# Point mutants of a nanobody designed against a mycobacterial ABM domain

The target was an ABM domain-containing protein from Mycobacteriaceae, with the sequence: MPVVVVATFAVKPESVEAVRDICAKSAAQVHQEPGCQLYAVHETDGAFVFIEQWADADALRAHSTAPAVAELFGNLTEHLDGAPDIKMLQPLPAGDPAKGQLRAQ

The starting binder was a nanobody (VHH), with the sequence: EVQLVESGGGLVQPGGSLRLSCAASGFTRILYDMGWFRQAPGQEREFVALINWNYGVTDYEDSAKGRFTISRDNAKNTVYLQMNSLKPEDTGVYFCAAKVVTKRKTGLDEYWGQGTQVTVSS

Predicted starting complex, target first:
């Protein structure tokens, strides 16, 4: 059963460009992880938002302890304006599979 | 300075319950995970339970599964261990531990609390 993650990192105004680069490099690494079905970085109003889908709870468990996560957090920590906000979501597939879920199984 | 403060230990009869708390303070870096370890007299410190701070993924040692539940309150930087169906072999000092992200490419800094005594005795 897929797991969706929405992670929001508020960043210091002077750090936006640096964080943009950090996030892009992290995404490239994470896309190689088993069970990564979506890992997409978005930016809004001094924050970066990661929208993720993992094949199952085991894939997410492996990701949560993966080197890429520790590296991302290590690179971000001095640039953040507050604690990360990470929400774990259970998909509610409905209607057209192409529109009613982030990634079809 | 990073500090971990445990509370909630005590004396309880077999089959009883206790809830441990550990509040983390004094850090400016990202909290990676928190957990509980225990040490009985004359024994080495043993893993009990872990929660990945940001993703909420949990892990338990075998004897704790089904009896203990680890949970977190991210707003208070506090981890909890609900211990049910306690047995005499659960007796020991329970230590809170936290791993905090370093500013370097790899590595986690590890911090420990002072411990709270749990005694399960009839």
């Amino acid at each position: 059963m897929p797991v969706v993650v929405v992670a929001t990192f508020a960043v210091k105004p002077e750090s936006v460009e640096a964080v943009r680069d950090i996030c892009a490099k992290s995404a490239a690494q994470v896309h190689q992880e088993p069970g990564c079905q979506l890992y997409a970085v978005h930016e809004t109003d001094g924050a970066f938002v990661f929208i993720e889908q993992w094949a199952d709870a085991d894939a997410l468990r492996a990701h949560s302890t993966a080197p890429a996560v520790a590296e991302l957090f290590g690179n971000l920590t001095e640039h953040l304006d507050g604690a990360p906000d990470i929400k774990m979501l259970q998909p509610l597939p409905a209607g057209d599979p192409a529109k009613g879920q982030l990634r079809a199984q | 300075e990073v500090q971990l403060v445990e509370s909630g230990g005590g004396l309880v009869q077999p089959g009883g319950s206790l809830r441990l708390s550990c509040a983390a303070s004094g850090f400016t870096r990202i909290l990676y995970d928190m957990g509980w370890f225990r040490q009985a007299p004359g024994q080495e410190r043993e893993f009990v339970a872990l929660i990945n701070w940001n993703y909420g993924v949990t892990d338990y040692e075998d004897s704790a599964k089904g009896r203990f539940t680890i949970s977190r309150d991210n707003a208070k930087n506090t981890v909890y261990l609900q211990m049910n169906s306690l047995k005499p072999e659960d007796t020991g000092v329970y230590f809170c531990a936290a791993k905090v992200v370093t500013k370097r490419k790899t590595g986690l800094d590890e911090y420990w609390g002072q411990g709270t005594q749990v005694t399960v005795s009839s």

Residues are numbered sequentially along each chain, without an antibody numbering scheme. All structures and effects on binding were computed, not measured in experiments.

The site comprised a largely helical stretch of the target from Leu60 to Glu78, the loop residues Leu80 and Pro84, and the strand residues Ile86 and Met88. In the starting model, all three complementarity-determining regions (CDRs) of the binder reached target Phe73. Each mutant was made from, and compared with, the best design so far, termed the reference. A mutation was carried forward only if its mutant ranked higher.

## 1. Y55L

Binder Tyr55, in CDR2, lay against target Leu60, His63, Ser64, Phe73 and Met88 and formed a hydrogen bond to His63. Its replacement by leucine was predicted to be strongly deleterious. The mutant could not be placed on the target with confidence, so its contacts were unknown. Leucine is hydrophobic but lacks the ring and hydroxyl of tyrosine, and either loss may have mattered.

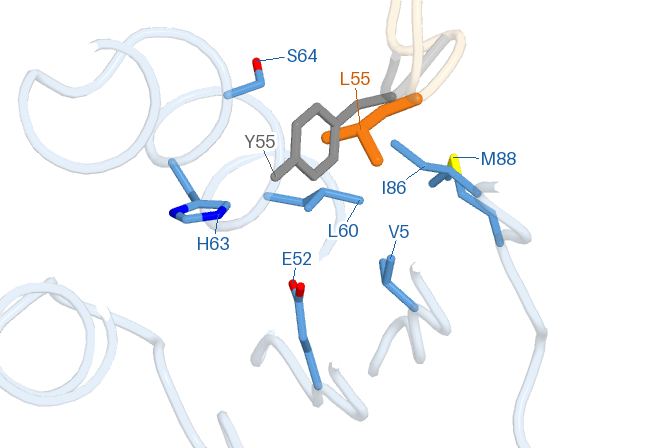
The Y55L mutation, with the old side chain in gray, the new one in orange and target residues, including Leu60, His63, Ser64 and Met88, in blue. The close-ups each come from a single predicted structure, whose polar contacts are dashed; a bond that most other predictions lack is treated as absent in the text.

## 2. I30F

In CDR1, Ile30 nestled among target Phe73, Thr77, Leu80 and Pro84, with a backbone hydrogen bond to Thr77. The phenylalanine mutant was a poorer predicted binder. No reliable complex emerged, but this mostly nonpolar patch plausibly suited a compact, branched side chain better than a larger, rigid ring.

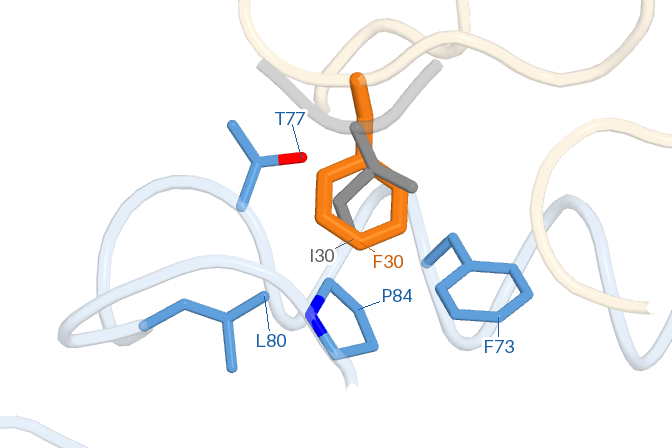
I30F beside target Phe73, Thr77, Leu80 and Pro84.

## 3. R29Y

Arg29 of CDR1, which only grazed target Thr77, was changed to tyrosine. The mutation was predicted to weaken binding and left the binder's placement uncertain. So faint an original contact did not explain the result, although an effect on loop shape or charge was possible.

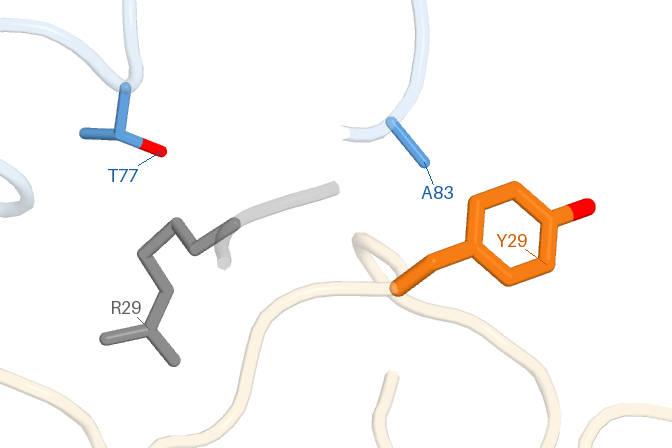
R29Y near target Thr77 and Ala83, with the mutant superimposed on the reference pose.

## 4. K103P

Proline was substituted for Lys103 in CDR3, a residue in marginal contact with target Gly74 and Thr77. This mutation was predicted to be beneficial, and the mutant became the reference.

Pro103 rested on target Thr77, while neighbouring binder Arg104 gained a backbone-to-backbone hydrogen bond with target Gly74 and a salt bridge with Glu78. Binder Lys105 lost its packing against target Glu71. Because proline restricts backbone rotation, it may have held CDR3 in a shape that fitted the helix.

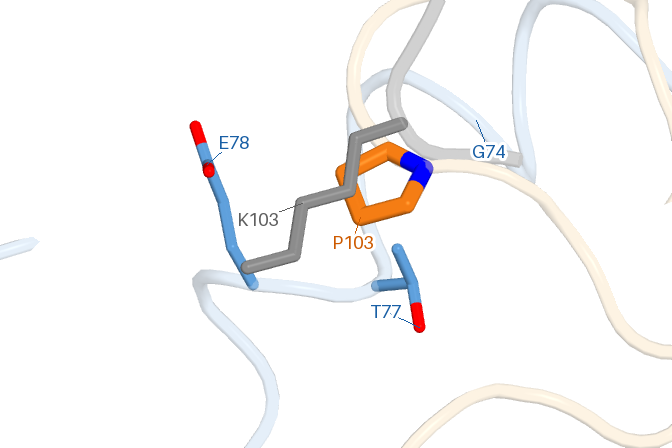
K103P alongside target Gly74, Thr77 and Glu78.

## 5. N54V

Asn54 in CDR2 contacted target Phe73 and Ile86. With valine in its place, the design ranked lower.

Valine kept both partners, and binder Arg29, Asn52 and Tyr55 gained packing against target Thr77, Ser64 and Val5, respectively. Binder Ile30, however, lost its contact with target Pro84. Asparagine adopts turn conformations that β-branched valine disfavors, so loop geometry may have outweighed the apparent hydrophobic match.

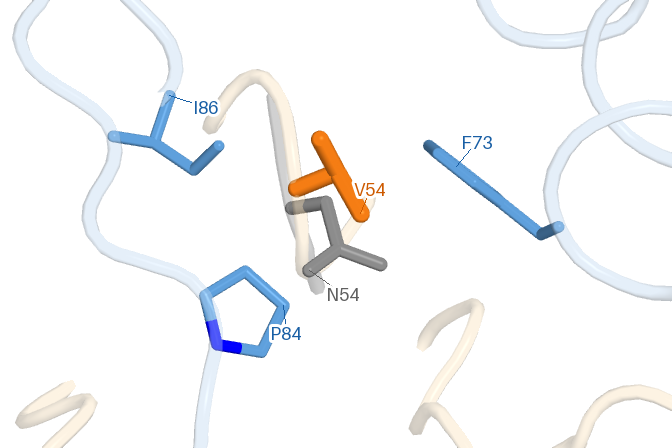
N54V with target Phe73, Pro84 and Ile86.

## 6. Y32H

Tyr32 of CDR1 was hydrogen-bonded to the backbone of target Ser64 and leaned on Ala70 and Phe73. Exchanging it for histidine was expected to reduce affinity.

His32 merely brushed Ser64. The hydrogen bond from binder Asn52 to the same target residue also disappeared, as did the contact of binder Thr106 with target Glu71. The smaller ring probably could not span the gap that tyrosine had filled.

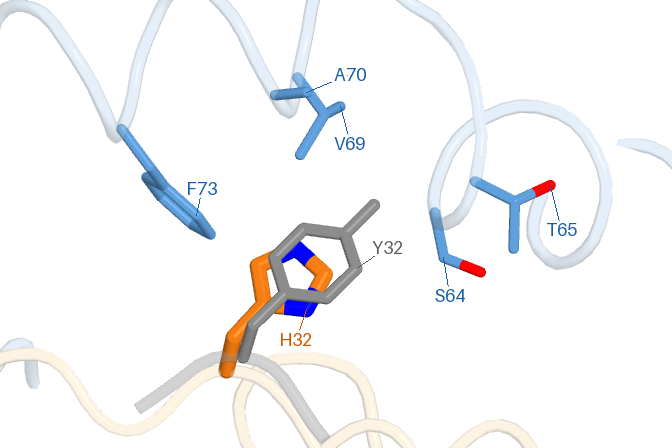
Y32H among target Ser64, Thr65, Val69, Ala70 and Phe73.

## 7. K105S

Lys105 in CDR3, by now only lightly touching target Ala70 and Gly74, was replaced by serine. The mutant was a better predicted binder, and K105S joined K103P in the reference.

Ser105 made only glancing contacts with target Ala70, Glu71, Gly74 and Asn75, and no distinct new interaction accounted for the gain. A small side chain may simply have been easier to accommodate beside the helix.

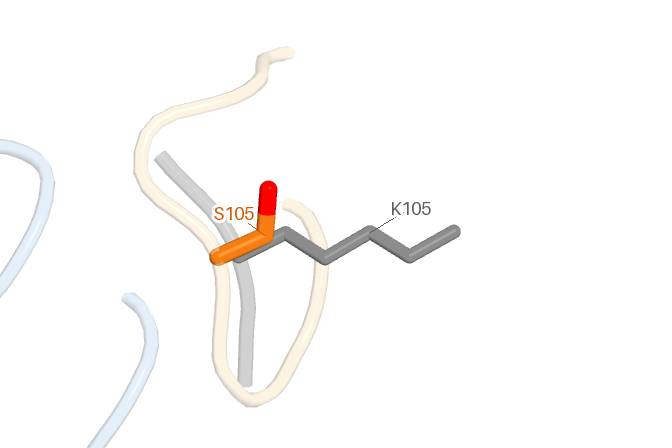
K105S, with no target residue close enough to be drawn.

## 8. T102R

Thr102 of CDR3 sat at the fringe of the interface, just reaching target Gly74. Mutation to arginine was predicted to strengthen binding and was carried forward, making K103P/K105S/T102R the reference.

Arg102 was equally peripheral. Elsewhere, binder Thr106 took over from Tyr32 in packing against target Ala70, and binder Val101 lost its packing against target Gly74. These shifts offered no clear explanation, though a long, flexible polar side chain may have suited this edge position.

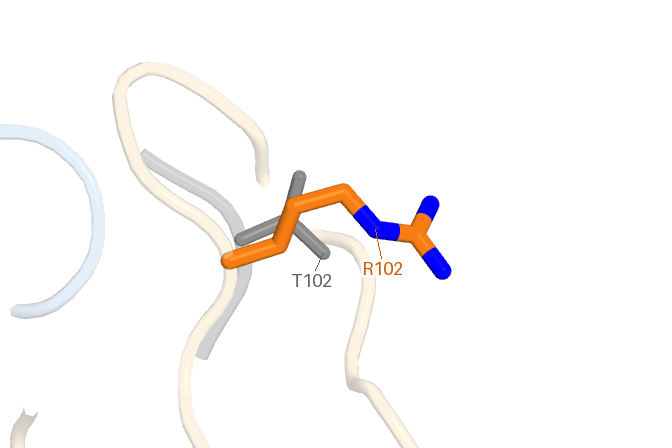
T102R in close-up, without any target residue in drawing range.

## 9. R102S

The newly introduced Arg102, with its faint contact to target Gly74, was changed to serine. This mutant ranked lower than the reference. Ser102 grazed Gly74 just as arginine had, so the contacts did not distinguish the two. Serine's short reach was one possible cause.

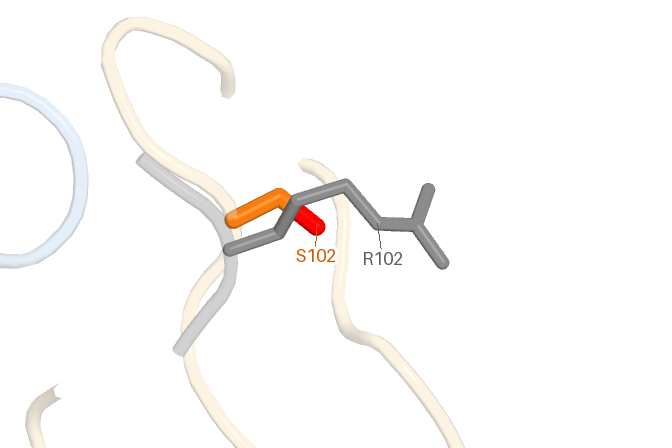
R102S, with no target residue near enough to appear.

## 10. R102Q

Binder Arg102, still skimming target Gly74, was next replaced by glutamine. The mutation was predicted to be neutral, and arginine was retained. Gln102 lightly touched target Gly74 and Thr77. Since glutamine is fairly long and polar but uncharged, a positive charge appeared unnecessary at this position.

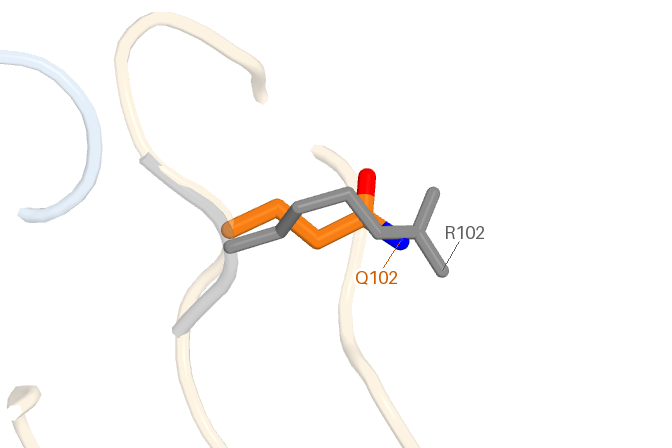
R102Q, with the target too distant to be drawn.

## 11. R104N

Arg104 in CDR3 shared a backbone-to-backbone hydrogen bond with target Gly74 and lay against Glu78, with which it formed a salt bridge. Substituting asparagine was expected to leave affinity about the same, and the reference stood.

Asn104 preserved the backbone bond but lost both interactions with Glu78. The salt bridge therefore seemed to contribute little, as is common for surface ion pairs that compete with water.

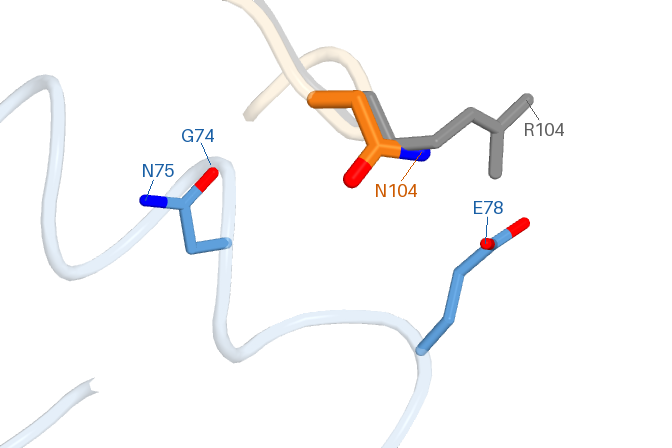
R104N next to target Gly74, Asn75 and Glu78.

## 12. V101L

Val101 of CDR3 was seated against target Phe73 and Thr77. Lengthening it to leucine was predicted to weaken binding greatly. No dependable binding mode was obtained. Leucine adds only one carbon but branches farther from the backbone, and the space beside the helix may have been too closely fitted to accept that shape.

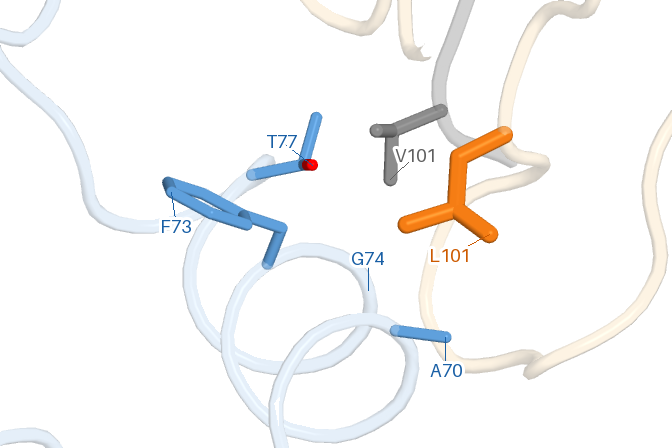
V101L facing target Ala70, Phe73, Gly74 and Thr77.

## 13. R102E

Glutamate was introduced in place of binder Arg102, whose only contact was the slight one with target Gly74. The result was a far poorer predicted binder.

Glu102 also just reached Gly74. Binder Tyr32 and Val101 regained their packing against target Ala70 and Gly74, respectively, while binder Thr106 lost Ala70. These shifts seemed modest for so large an effect. Repulsion from target Glu71 and Glu78 was a likelier cause, particularly as glutamine, similar in size but uncharged, had been tolerated.

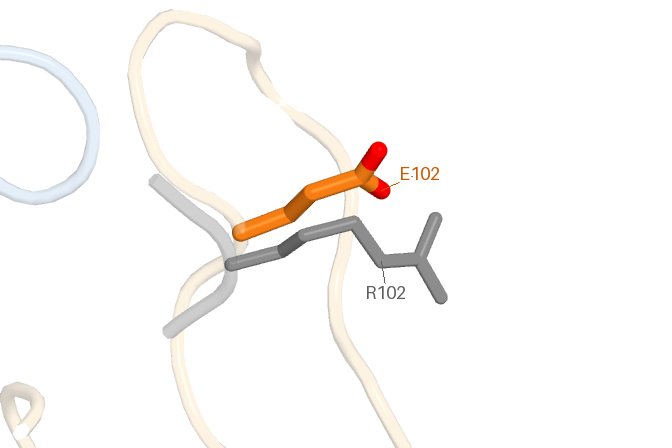
R102E, with no target residue within drawing distance.

## 14. Y55G

In the reference, binder Tyr55 was surrounded by target Leu60, His63, Ser64, Phe73 and Ile86 and retained its hydrogen bond to His63. Removing the side chain by mutation to glycine was expected to reduce affinity sharply. The modelled complex was too uncertain to interpret. Together with Y55L, this suggested that the tyrosine served as an anchor, supplying both a broad packing surface and a polar contact.

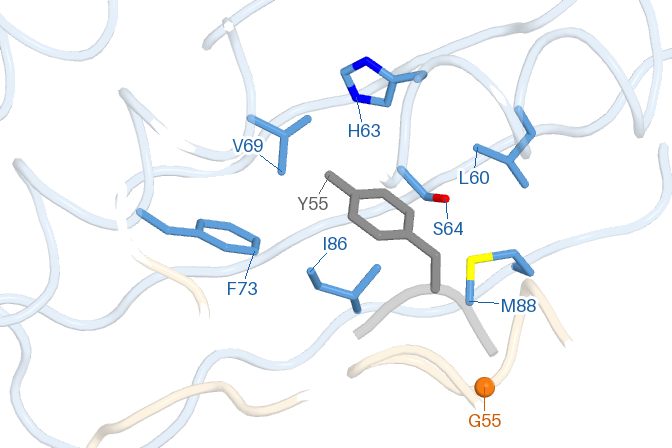
Y55G overlaid on the reference pose, among target residues including Leu60, His63, Ser64, Phe73 and Ile86.

## 15. R102H

Binder Arg102, on the margin of the site near target Gly74, was exchanged for histidine. The mutation was predicted to be deleterious. His102 kept the same minimal contact, which left the difference unexplained. Its ring is polar but less flexible than the side chains of arginine and glutamine, and may have adapted less readily.

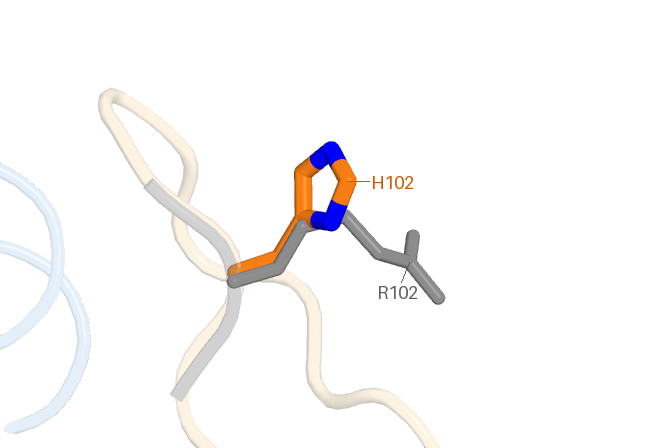
R102H, with no target residue sufficiently close to be shown.

## 16. S105Y

Ser105 of CDR3, which in this reference brushed target Ala70 and Gly74, was mutated to tyrosine. The mutant ranked lower.

Tyr105 pressed against target Ala70 and Glu71, but binder Thr106 lost those same partners, and binder Arg104 lost its packing against target Glu78. The ring apparently won its contacts at its neighbours' expense. As serine had also outranked lysine, small size was the likely advantage here.

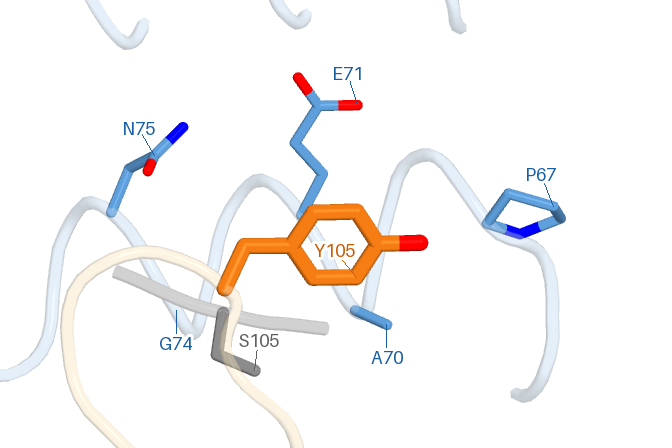
S105Y beside target Pro67, Ala70, Glu71, Gly74 and Asn75.

## 17. G56V

Gly56 in CDR2 had only a tenuous contact with target Met88. Valine at this position was predicted to be highly deleterious.

Val56 met target Leu60, Arg61 and Met88. Binder Trp53 gained contacts with target Ser64 and Ile86, as did binder Arg29 with target Thr77. In exchange, binder Ile30 and Asn54 lost their packing against target Thr77 and Phe73, respectively, and binder Asn52 lost its hydrogen bond to the target backbone at Ser64. Glycine probably allowed a turn or a close approach that valine could not, so the added bulk disturbed the wider interface.

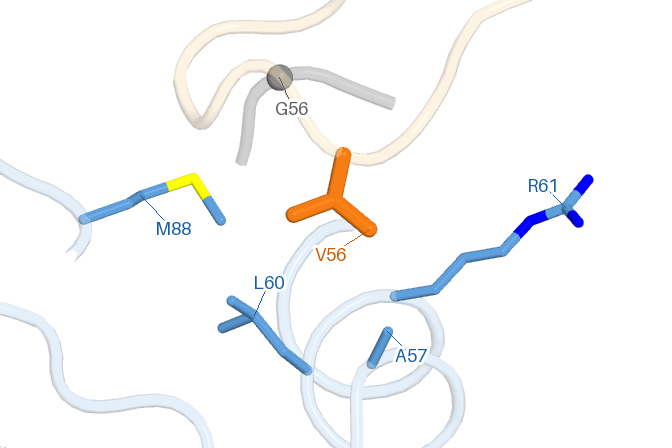
G56V near target Ala57, Leu60, Arg61 and Met88, with the reference binder superimposed on the mutant's pose.

## 18. R104K

Binder Arg104, bonded through its backbone to target Gly74 and paired with Glu78, was replaced by lysine. The mutant ranked about level with the reference and was not adopted. Despite its positive charge, Lys104 kept only the backbone hydrogen bond. As with asparagine, the side-chain interactions with Glu78 appeared dispensable.

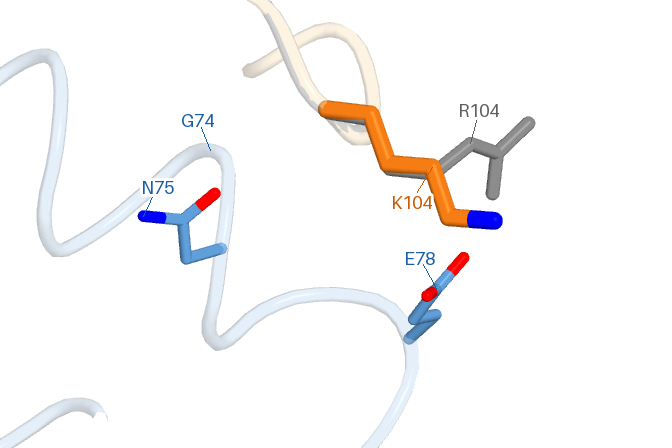
R104K alongside target Gly74, Asn75 and Glu78.

## The highest-ranked design

The best design overall was T102R/K103P/K105S, with all its mutations in CDR3. It was a far better predicted binder than the starting nanobody, and its interface was modelled with confidence.

Its sequence was: EVQLVESGGGLVQPGGSLRLSCAASGFTRILYDMGWFRQAPGQEREFVALINWNYGVTDYEDSAKGRFTISRDNAKNTVYLQMNSLKPEDTGVYFCAAKVVRPRSTGLDEYWGQGTQVTVSS

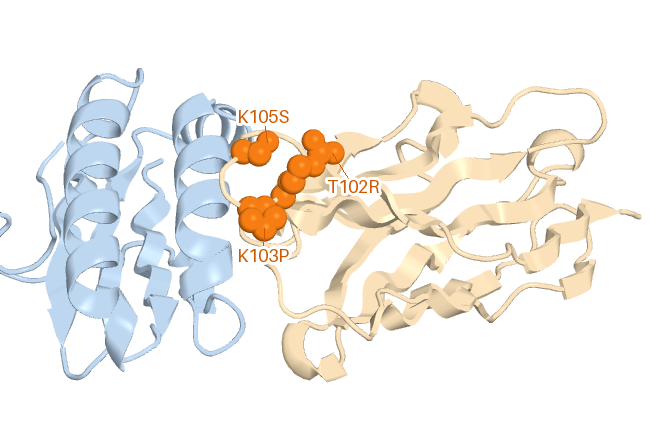
The final complex, with the target in pale blue, the binder in pale orange and the side chains that differ from the start as orange spheres.

## What the predictions favored against this target

The predictions favored a closely fitted core around target Phe73. On the binder, this meant tyrosine at position 55, hydrogen-bonded to target His63, another tyrosine at 32, and the compact, β-branched Ile30 and Val101 against target Phe73 and Thr77. In CDR2, Asn54 and Gly56 were each preferred to valine. Binder Asn52 and Thr58 supplied hydrogen bonds to target Ser64 and Arg61, although neither was tested by mutation.

Along CDR3, the preferred residues were proline at 103, a small side chain at 105, and a long, flexible, non-acidic polar one, arginine or glutamine, at 102. Position 104 accepted arginine, lysine or asparagine, all of which kept the backbone hydrogen bond to target Gly74.

The changes most to be avoided, judged by predicted binding, were replacing Tyr55, enlarging Gly56 or Val101, and placing a negative charge at 102. New aromatic rings at binder positions 29, 30 and 105 were also disfavored. Added contacts did not help in the mutants where they displaced existing packing in the core or along CDR3 with a bulkier or more hydrophobic side chain.